Tuning a minibinder against a thioredoxin-like protein

The target is a thioredoxin-like fold domain-containing protein from an Actinomycetota bacterium. Its sequence, possibly one domain of the protein, is: MTKMEILHMPGCSCCNQAIGYAENLKKEFDLEVETIDMTKNPEVVDKYNIRTSPGIVINGKLVSIGETTEQDMRKLLQEEQSK

The starting binder has 88 residues: SPEEERAAEELLSKLAAALEKNAKKMSKRVYNRVKAIIEKMQKRRSEITLENLQSIAAIIMEAGYKEIGWEFLLIIVEYIKKARALNQ

Computed backbone of the complex, before any changes:
Amino acid sequence: MTKMEILHMPGCSCCNQAIGYAENLKKEFDLEVETIDMTKNPEVVDKYNIRTSPGIVINGKLVSIGETTEQDMRKLLQEEQSK
Amino acid sequence: SPEEERAAEELLSKLAAALEKNAKKMSKRVYNRVKAIIEKMQKRRSEITLENLQSIAAIIMEAGYKEIGWEFLLIIVEYIKKARALNQ
């Protein structure tokens, strides 16, 4: 099972888009998705040294920051599965 | 402890400075809401809570001031790291 964490914050429309993409991708991948509000969990900001939103973490590794697309997220999951 | 008081003073000083540095870039409503929270914490150290700190960042980010919101969030993260280290 692949674990994805989406690091987000209030007022971030790009974050809401990424969350929606992840829910769609659960239909294609054996995928667990957790959303993490960085304003409520500030320790993740330090952990991943992140400076913008959203952040996409796959199996403990930050693999994307900022605005993304469902296709780009699919590619990241396909790359994770080919390891 | 003296180290806890120093960390709180540093936090409040940095938050106040960041607010005034960015005052002209924010609506008066957002500025006043954030200022009120900072002043409450300046008056009473017991008001330095996770809830109040998180509210500052959330208010700014929800208003769309993304770069400013990140500046405040990073100040808050630095404080939380120090506070956790002192309580080990």

The site lies mostly on target loops, including M9 to C12, M38 to K40 and I50 to S53, along with a helix bearing P42, V45 and D46. The binder meets it with helices 3 and 4. All structures and binding effects here, however plausible, are computed rather than measured. Each variant is made from the best design so far, called the reference, and compared with it.

What follows from E to D at position 62 and V to I at position 77? Predicted affinity is about the same, so the reference stays. In helix 3, the shorter D62 gives up packing against target P10 and forms a backbone-to-backbone hydrogen bond with target G11. In helix 4, I77 covers target P42 and V45 as valine does. Although the pose shifts, both substitutions preserve side-chain character, which may be why they are tolerated.

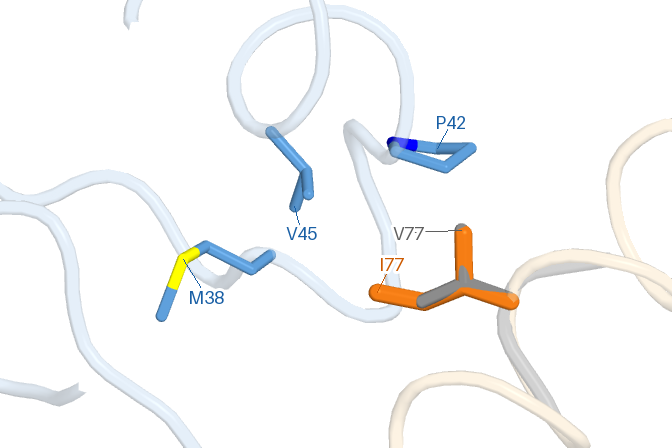
V to I at position 77, with the old binder overlaid on the new pose, shows the old side chain in gray, the new in orange and target M38, P42 and V45 in blue. Throughout, dashed lines are the polar contacts of just the one model drawn; the text counts only contacts that most of the models share.

How does the binder fare with Q to F at position 54 and L to K at position 73? It is far less likely to bind, by the model. In the reference, binder Q54 rests against target T39 and K40 and hydrogen-bonds to the K40 backbone, while binder L73 touches target V45. The variant has no reliable pose, but losing a hydrogen bond and putting charge beside a nonpolar residue are both plausible costs.

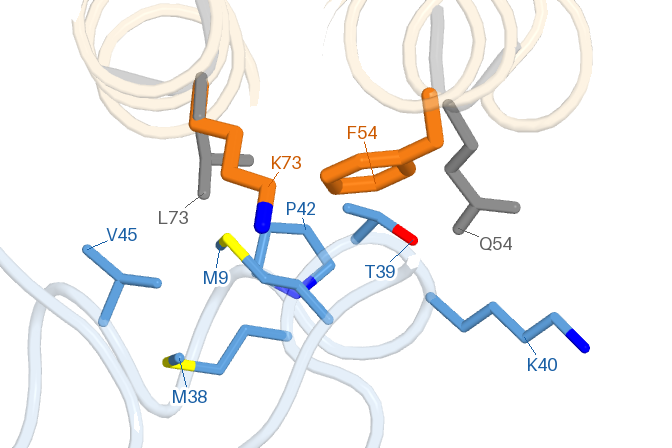
Q to F at position 54 and L to K at position 73 are overlaid on the earlier pose, near target T39, K40 and V45.

What about E to F at position 62 with V to Y at position 77? This pair is predicted to impair binding. Aromatic rings replace side chains that lie against target P10 and against target P42 and V45, respectively. Crowding is possible, but the binder's placement is uncertain and neither substitution can be singled out.

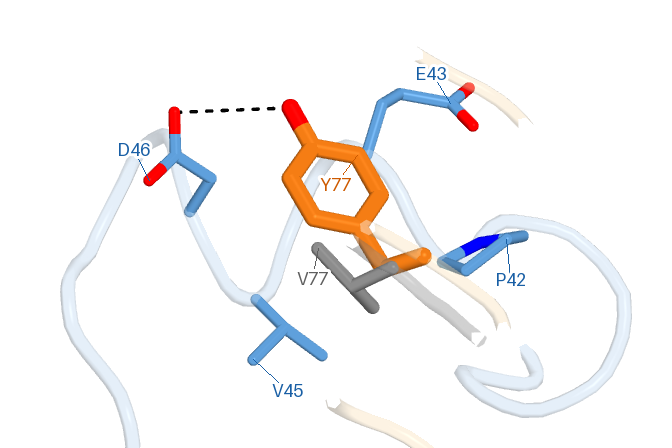
V to Y at position 77 appears with target P42, E43, V45 and D46.

Does Q to L at position 54 matter on its own? Predicted affinity hardly moves, and the reference is retained. Leucine keeps contact with target T39 and reaches target P42, while losing the packing and hydrogen bond at target K40. That bond therefore seems dispensable.

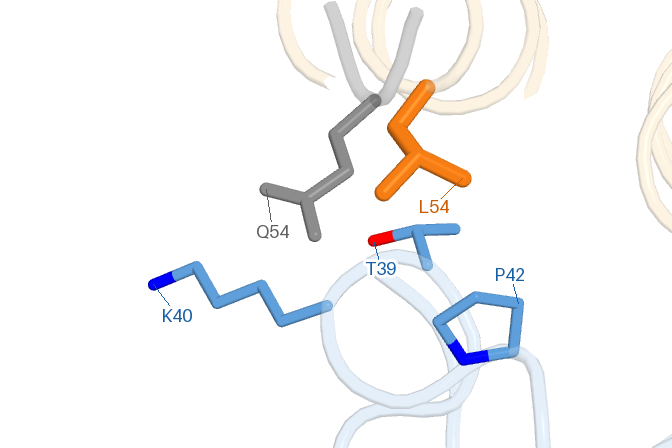
Q to L at position 54 is shown beside target T39, K40 and P42.

What happens with L to I at both positions 73 and 74? The variant is expected to bind about as well as the reference and is not adopted. Binder residue 73 switches from target V45 to M9, and residue 74 stays against target R51. Helix 4 apparently accepts different branching here when size and hydrophobicity are preserved.

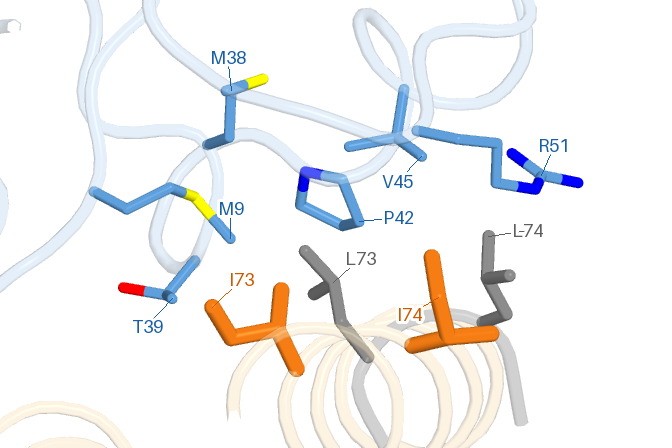
L to I at positions 73 and 74 is drawn with target M9, V45 and R51.

How about A to Y at position 58 with V to F at position 77? Predicted affinity is lower. Binder A58 only grazes target P10 and T39, whereas binder V77 sits on target P42 and V45. Both substitutions add considerable bulk, but without a trustworthy pose their new contacts are unknown.

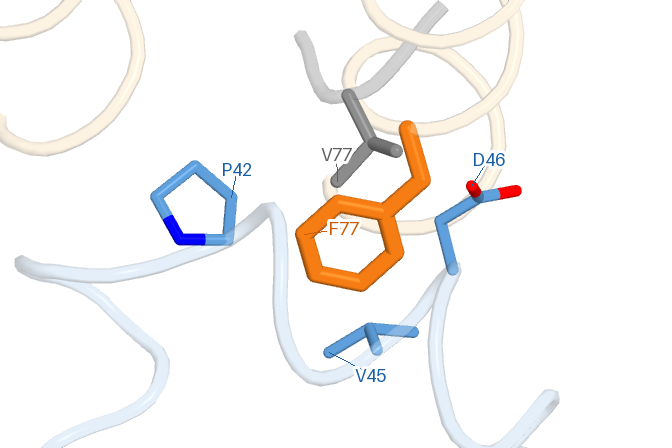
V to F at position 77 is pictured near target P42, V45 and D46.

What do L to V at position 73 and K to D at position 81 do? Together they are predicted to diminish binding. Binder K81 forms a salt bridge with target D46, so aspartate could turn attraction into repulsion. Valine also shortens the side chain that reaches target V45. Either could matter, and no dependable pose is available to decide.

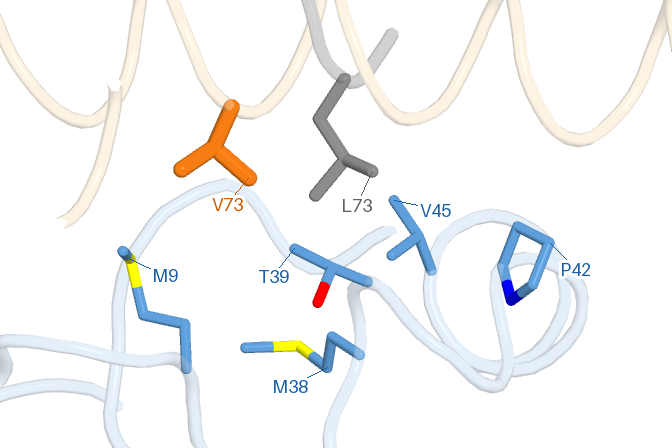
L to V at position 73 appears among target M9, M38, P42 and V45.

What if V to F at position 77 comes alone? Predicted binding is essentially unchanged, and the reference stands. The ring keeps target P42 and V45 and adds target M38 and T39 in a shifted pose, without evident benefit. This suggests that the earlier loss involves tyrosine at position 58, alone or in combination.

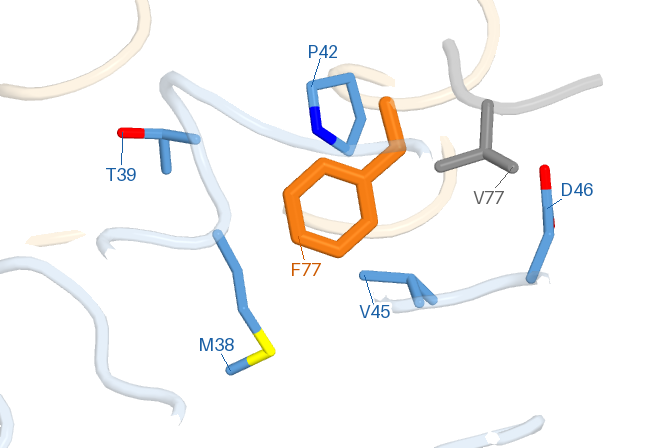
V to F at position 77 is shown with target M38, T39, P42 and V45.

Where do L to A at position 74 and K to V at position 81 lead? The variant is expected to be a weaker binder. Alanine trims the side chain lying against target R51, and valine cannot form a salt bridge with target D46. The pose is uncertain. Both variants lacking binder K81 lose ground, which hints that its charge helps, though each carries a second substitution.

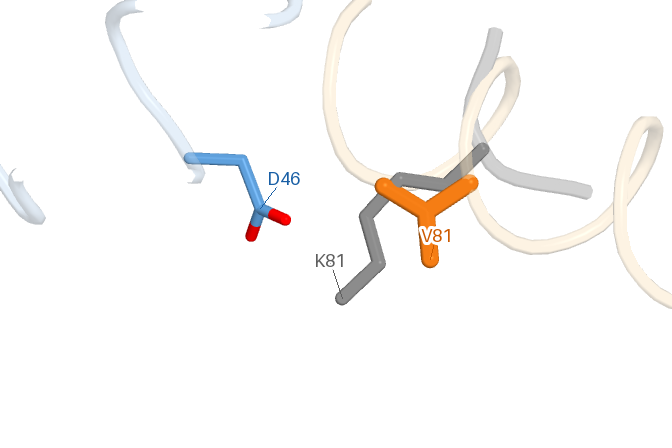
K to V at position 81 is drawn beside target D46.

What comes of S to K at position 55 and K to E at position 66? The pair is predicted to improve binding, and this variant becomes the reference. Binder residue 55, in helix 3, has no consistent target contact before or after. In helix 4, K66 hydrogen-bonds to target T52 and the S53 backbone, whereas E66 merely brushes them. These contacts do not explain the gain.

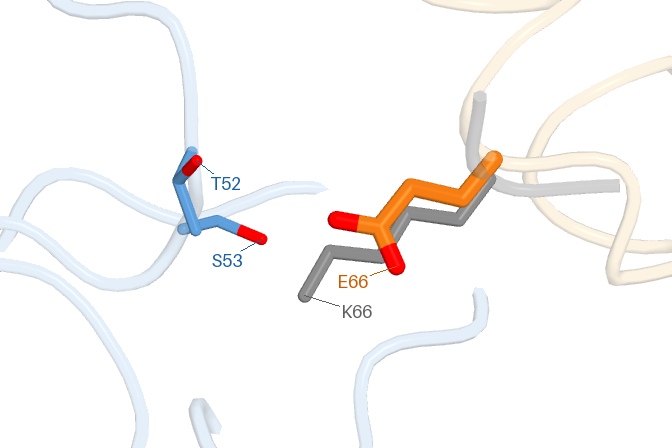
K to E at position 66 appears with target T52 and S53.

How does this reference respond to R to K at position 29 and A to L at position 57? Predicted affinity is much higher, and both substitutions are carried forward. In helix 3, A57 touches target T39, while the longer L57 reaches the nonpolar target residues M9 and P10. The pose shifts, and binder Q54 leaves target K40 to hydrogen-bond with target D37 and T39. Binder residue 29, in helix 2, makes no lasting contact in either form, so leucine is the likelier cause, although it is not tested alone.

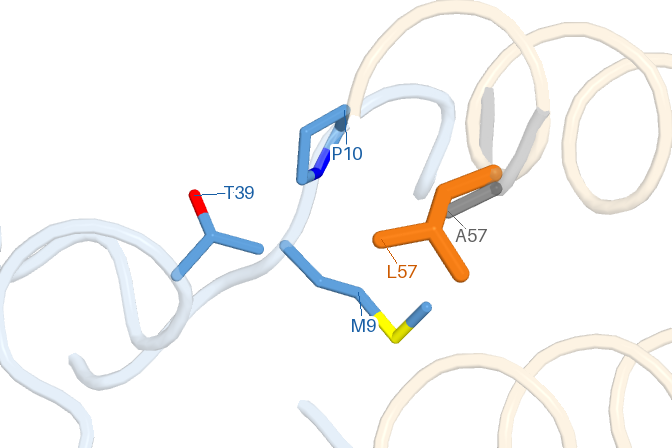
A to L at position 57 is shown near target M9, P10 and T39, with the old binder overlaid on the new pose.

What is the effect of G to W at position 69 with I to Y at position 80? By the model, this variant is much less likely to bind. In helix 4, G69 just skims target M9, and I80 lies against target T39 and P42. The variant cannot be placed reliably, perhaps because one or both rings lack room.

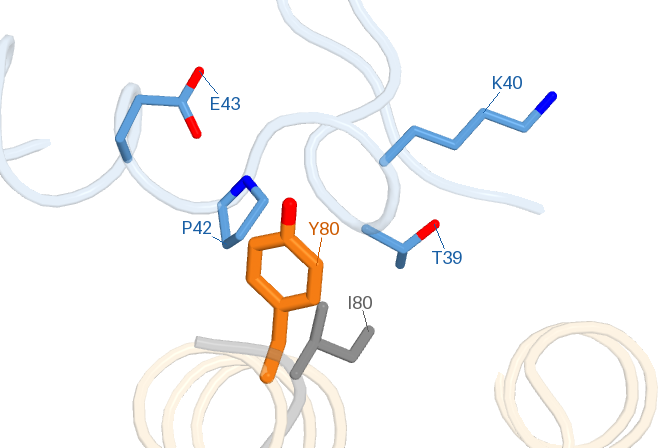
I to Y at position 80 is overlaid on the earlier pose beside target T39, K40, P42 and E43.

And M to I at position 61? This is predicted to impair binding severely. From helix 3, methionine spans target M9, G11 and C12. Isoleucine loses C12, while binder L57 loses target M9 and binder L73 loses target M38. Since both side chains are hydrophobic, methionine's reach and flexibility probably suit this loop better than a shorter, branched shape.

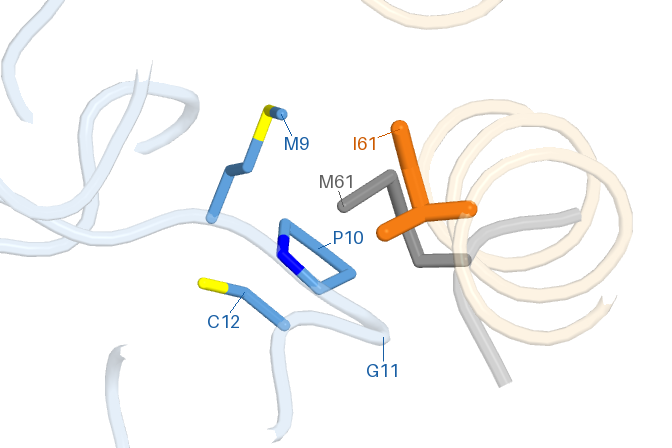
M to I at position 61 is drawn with target M9, P10, G11 and C12.

What results from L to F at position 57 and E to Q at position 66? Predicted affinity is far lower. Binder L57 fits against target M9 and P10, whereas binder E66 scarcely meets target C14. A rigid ring at the more closely packed position is the natural suspect, but the paired substitutions and an unresolved pose leave that open.

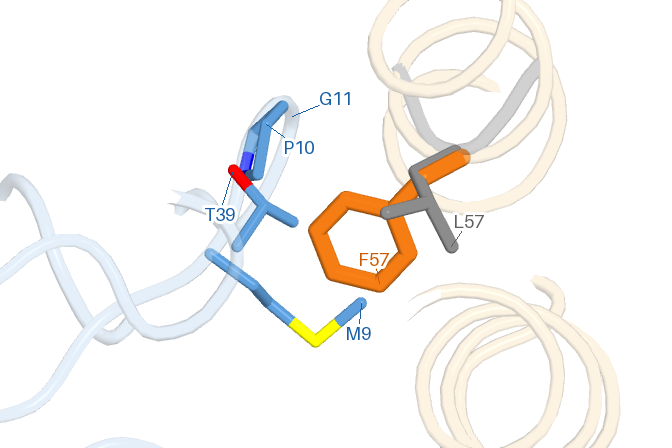
L to F at position 57 is overlaid on the earlier pose near target M9, P10, G11 and T39.

How does L to W at position 73 turn out? The variant is expected to be a much weaker binder. Tryptophan keeps leucine's contacts with target M9 and M38 and adds target V45. However, binder W70 loses target I50 and S53, and binder L57 loses target M9. The large ring seems to gain its contact by disturbing its neighbours.

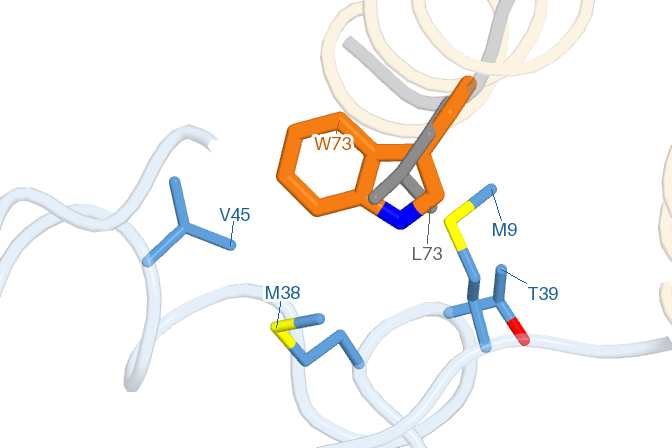
L to W at position 73 appears among target M9, M38, T39 and V45.

What does E to K at position 66, restoring the starting residue, do? It is predicted to boost binding greatly, and the variant becomes the reference. Like glutamate, lysine only grazes target C14, but it also brushes target E67. A more favorable charge near E67 may help, though no salt bridge is seen. Binder Q54 loses its bond to target D37 and binder L57 loses target M9, so the contacts explain little. The earlier gain with glutamate may have come from K55, or the intervening pose shift may have changed what position 66 prefers.

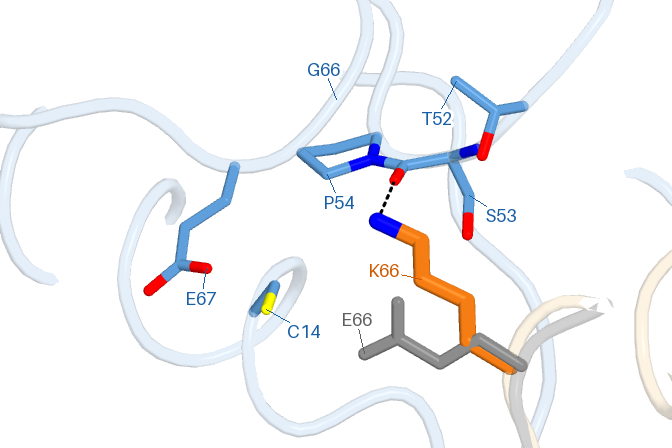
E to K at position 66 is shown with target C14, T52, S53 and E67.

This variant is the best overall, with far higher predicted affinity than the start. It carries R to K at position 29, S to K at position 55 and A to L at position 57.

Its sequence is: SPEEERAAEELLSKLAAALEKNAKKMSKKVYNRVKAIIEKMQKRRSEITLENLQKILAIIMEAGYKEIGWEFLLIIVEYIKKARALNQ

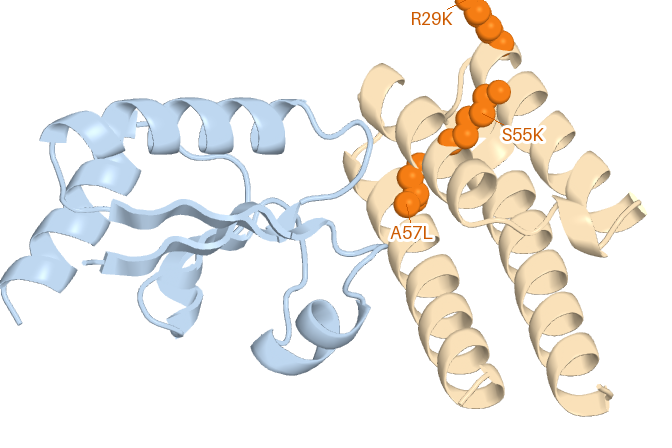
The final complex shows the target in pale blue and the binder in pale orange, with side chains that differ from the start as orange spheres.

Against this target, the predictions favor fitted hydrophobic side chains with a few polar partners. On binder helix 3, they favor leucine at 57 against target P10 and flexible methionine at 61 across target M9, G11 and C12. Binder Q54 hydrogen-bonds to target T39, though leucine is tolerated there in the starting design.

On helix 4, W70, which is never varied, spans target M9, M38 and I50 to S53. The predictions favor a medium aliphatic residue at 73 against target M9 and M38, and nonpolar residues at 77 and 80 around target P42. Lysine appears to suit position 81, opposite target D46, and, in the final pose, position 66 near target E67. The clearest things to avoid are isoleucine at 61 and tryptophan at 73. Paired substitutions also caution against removing the positive charge at 81 or adding aromatic rings across the interface, where even the tolerated phenylalanine at 77 brings no predicted gain.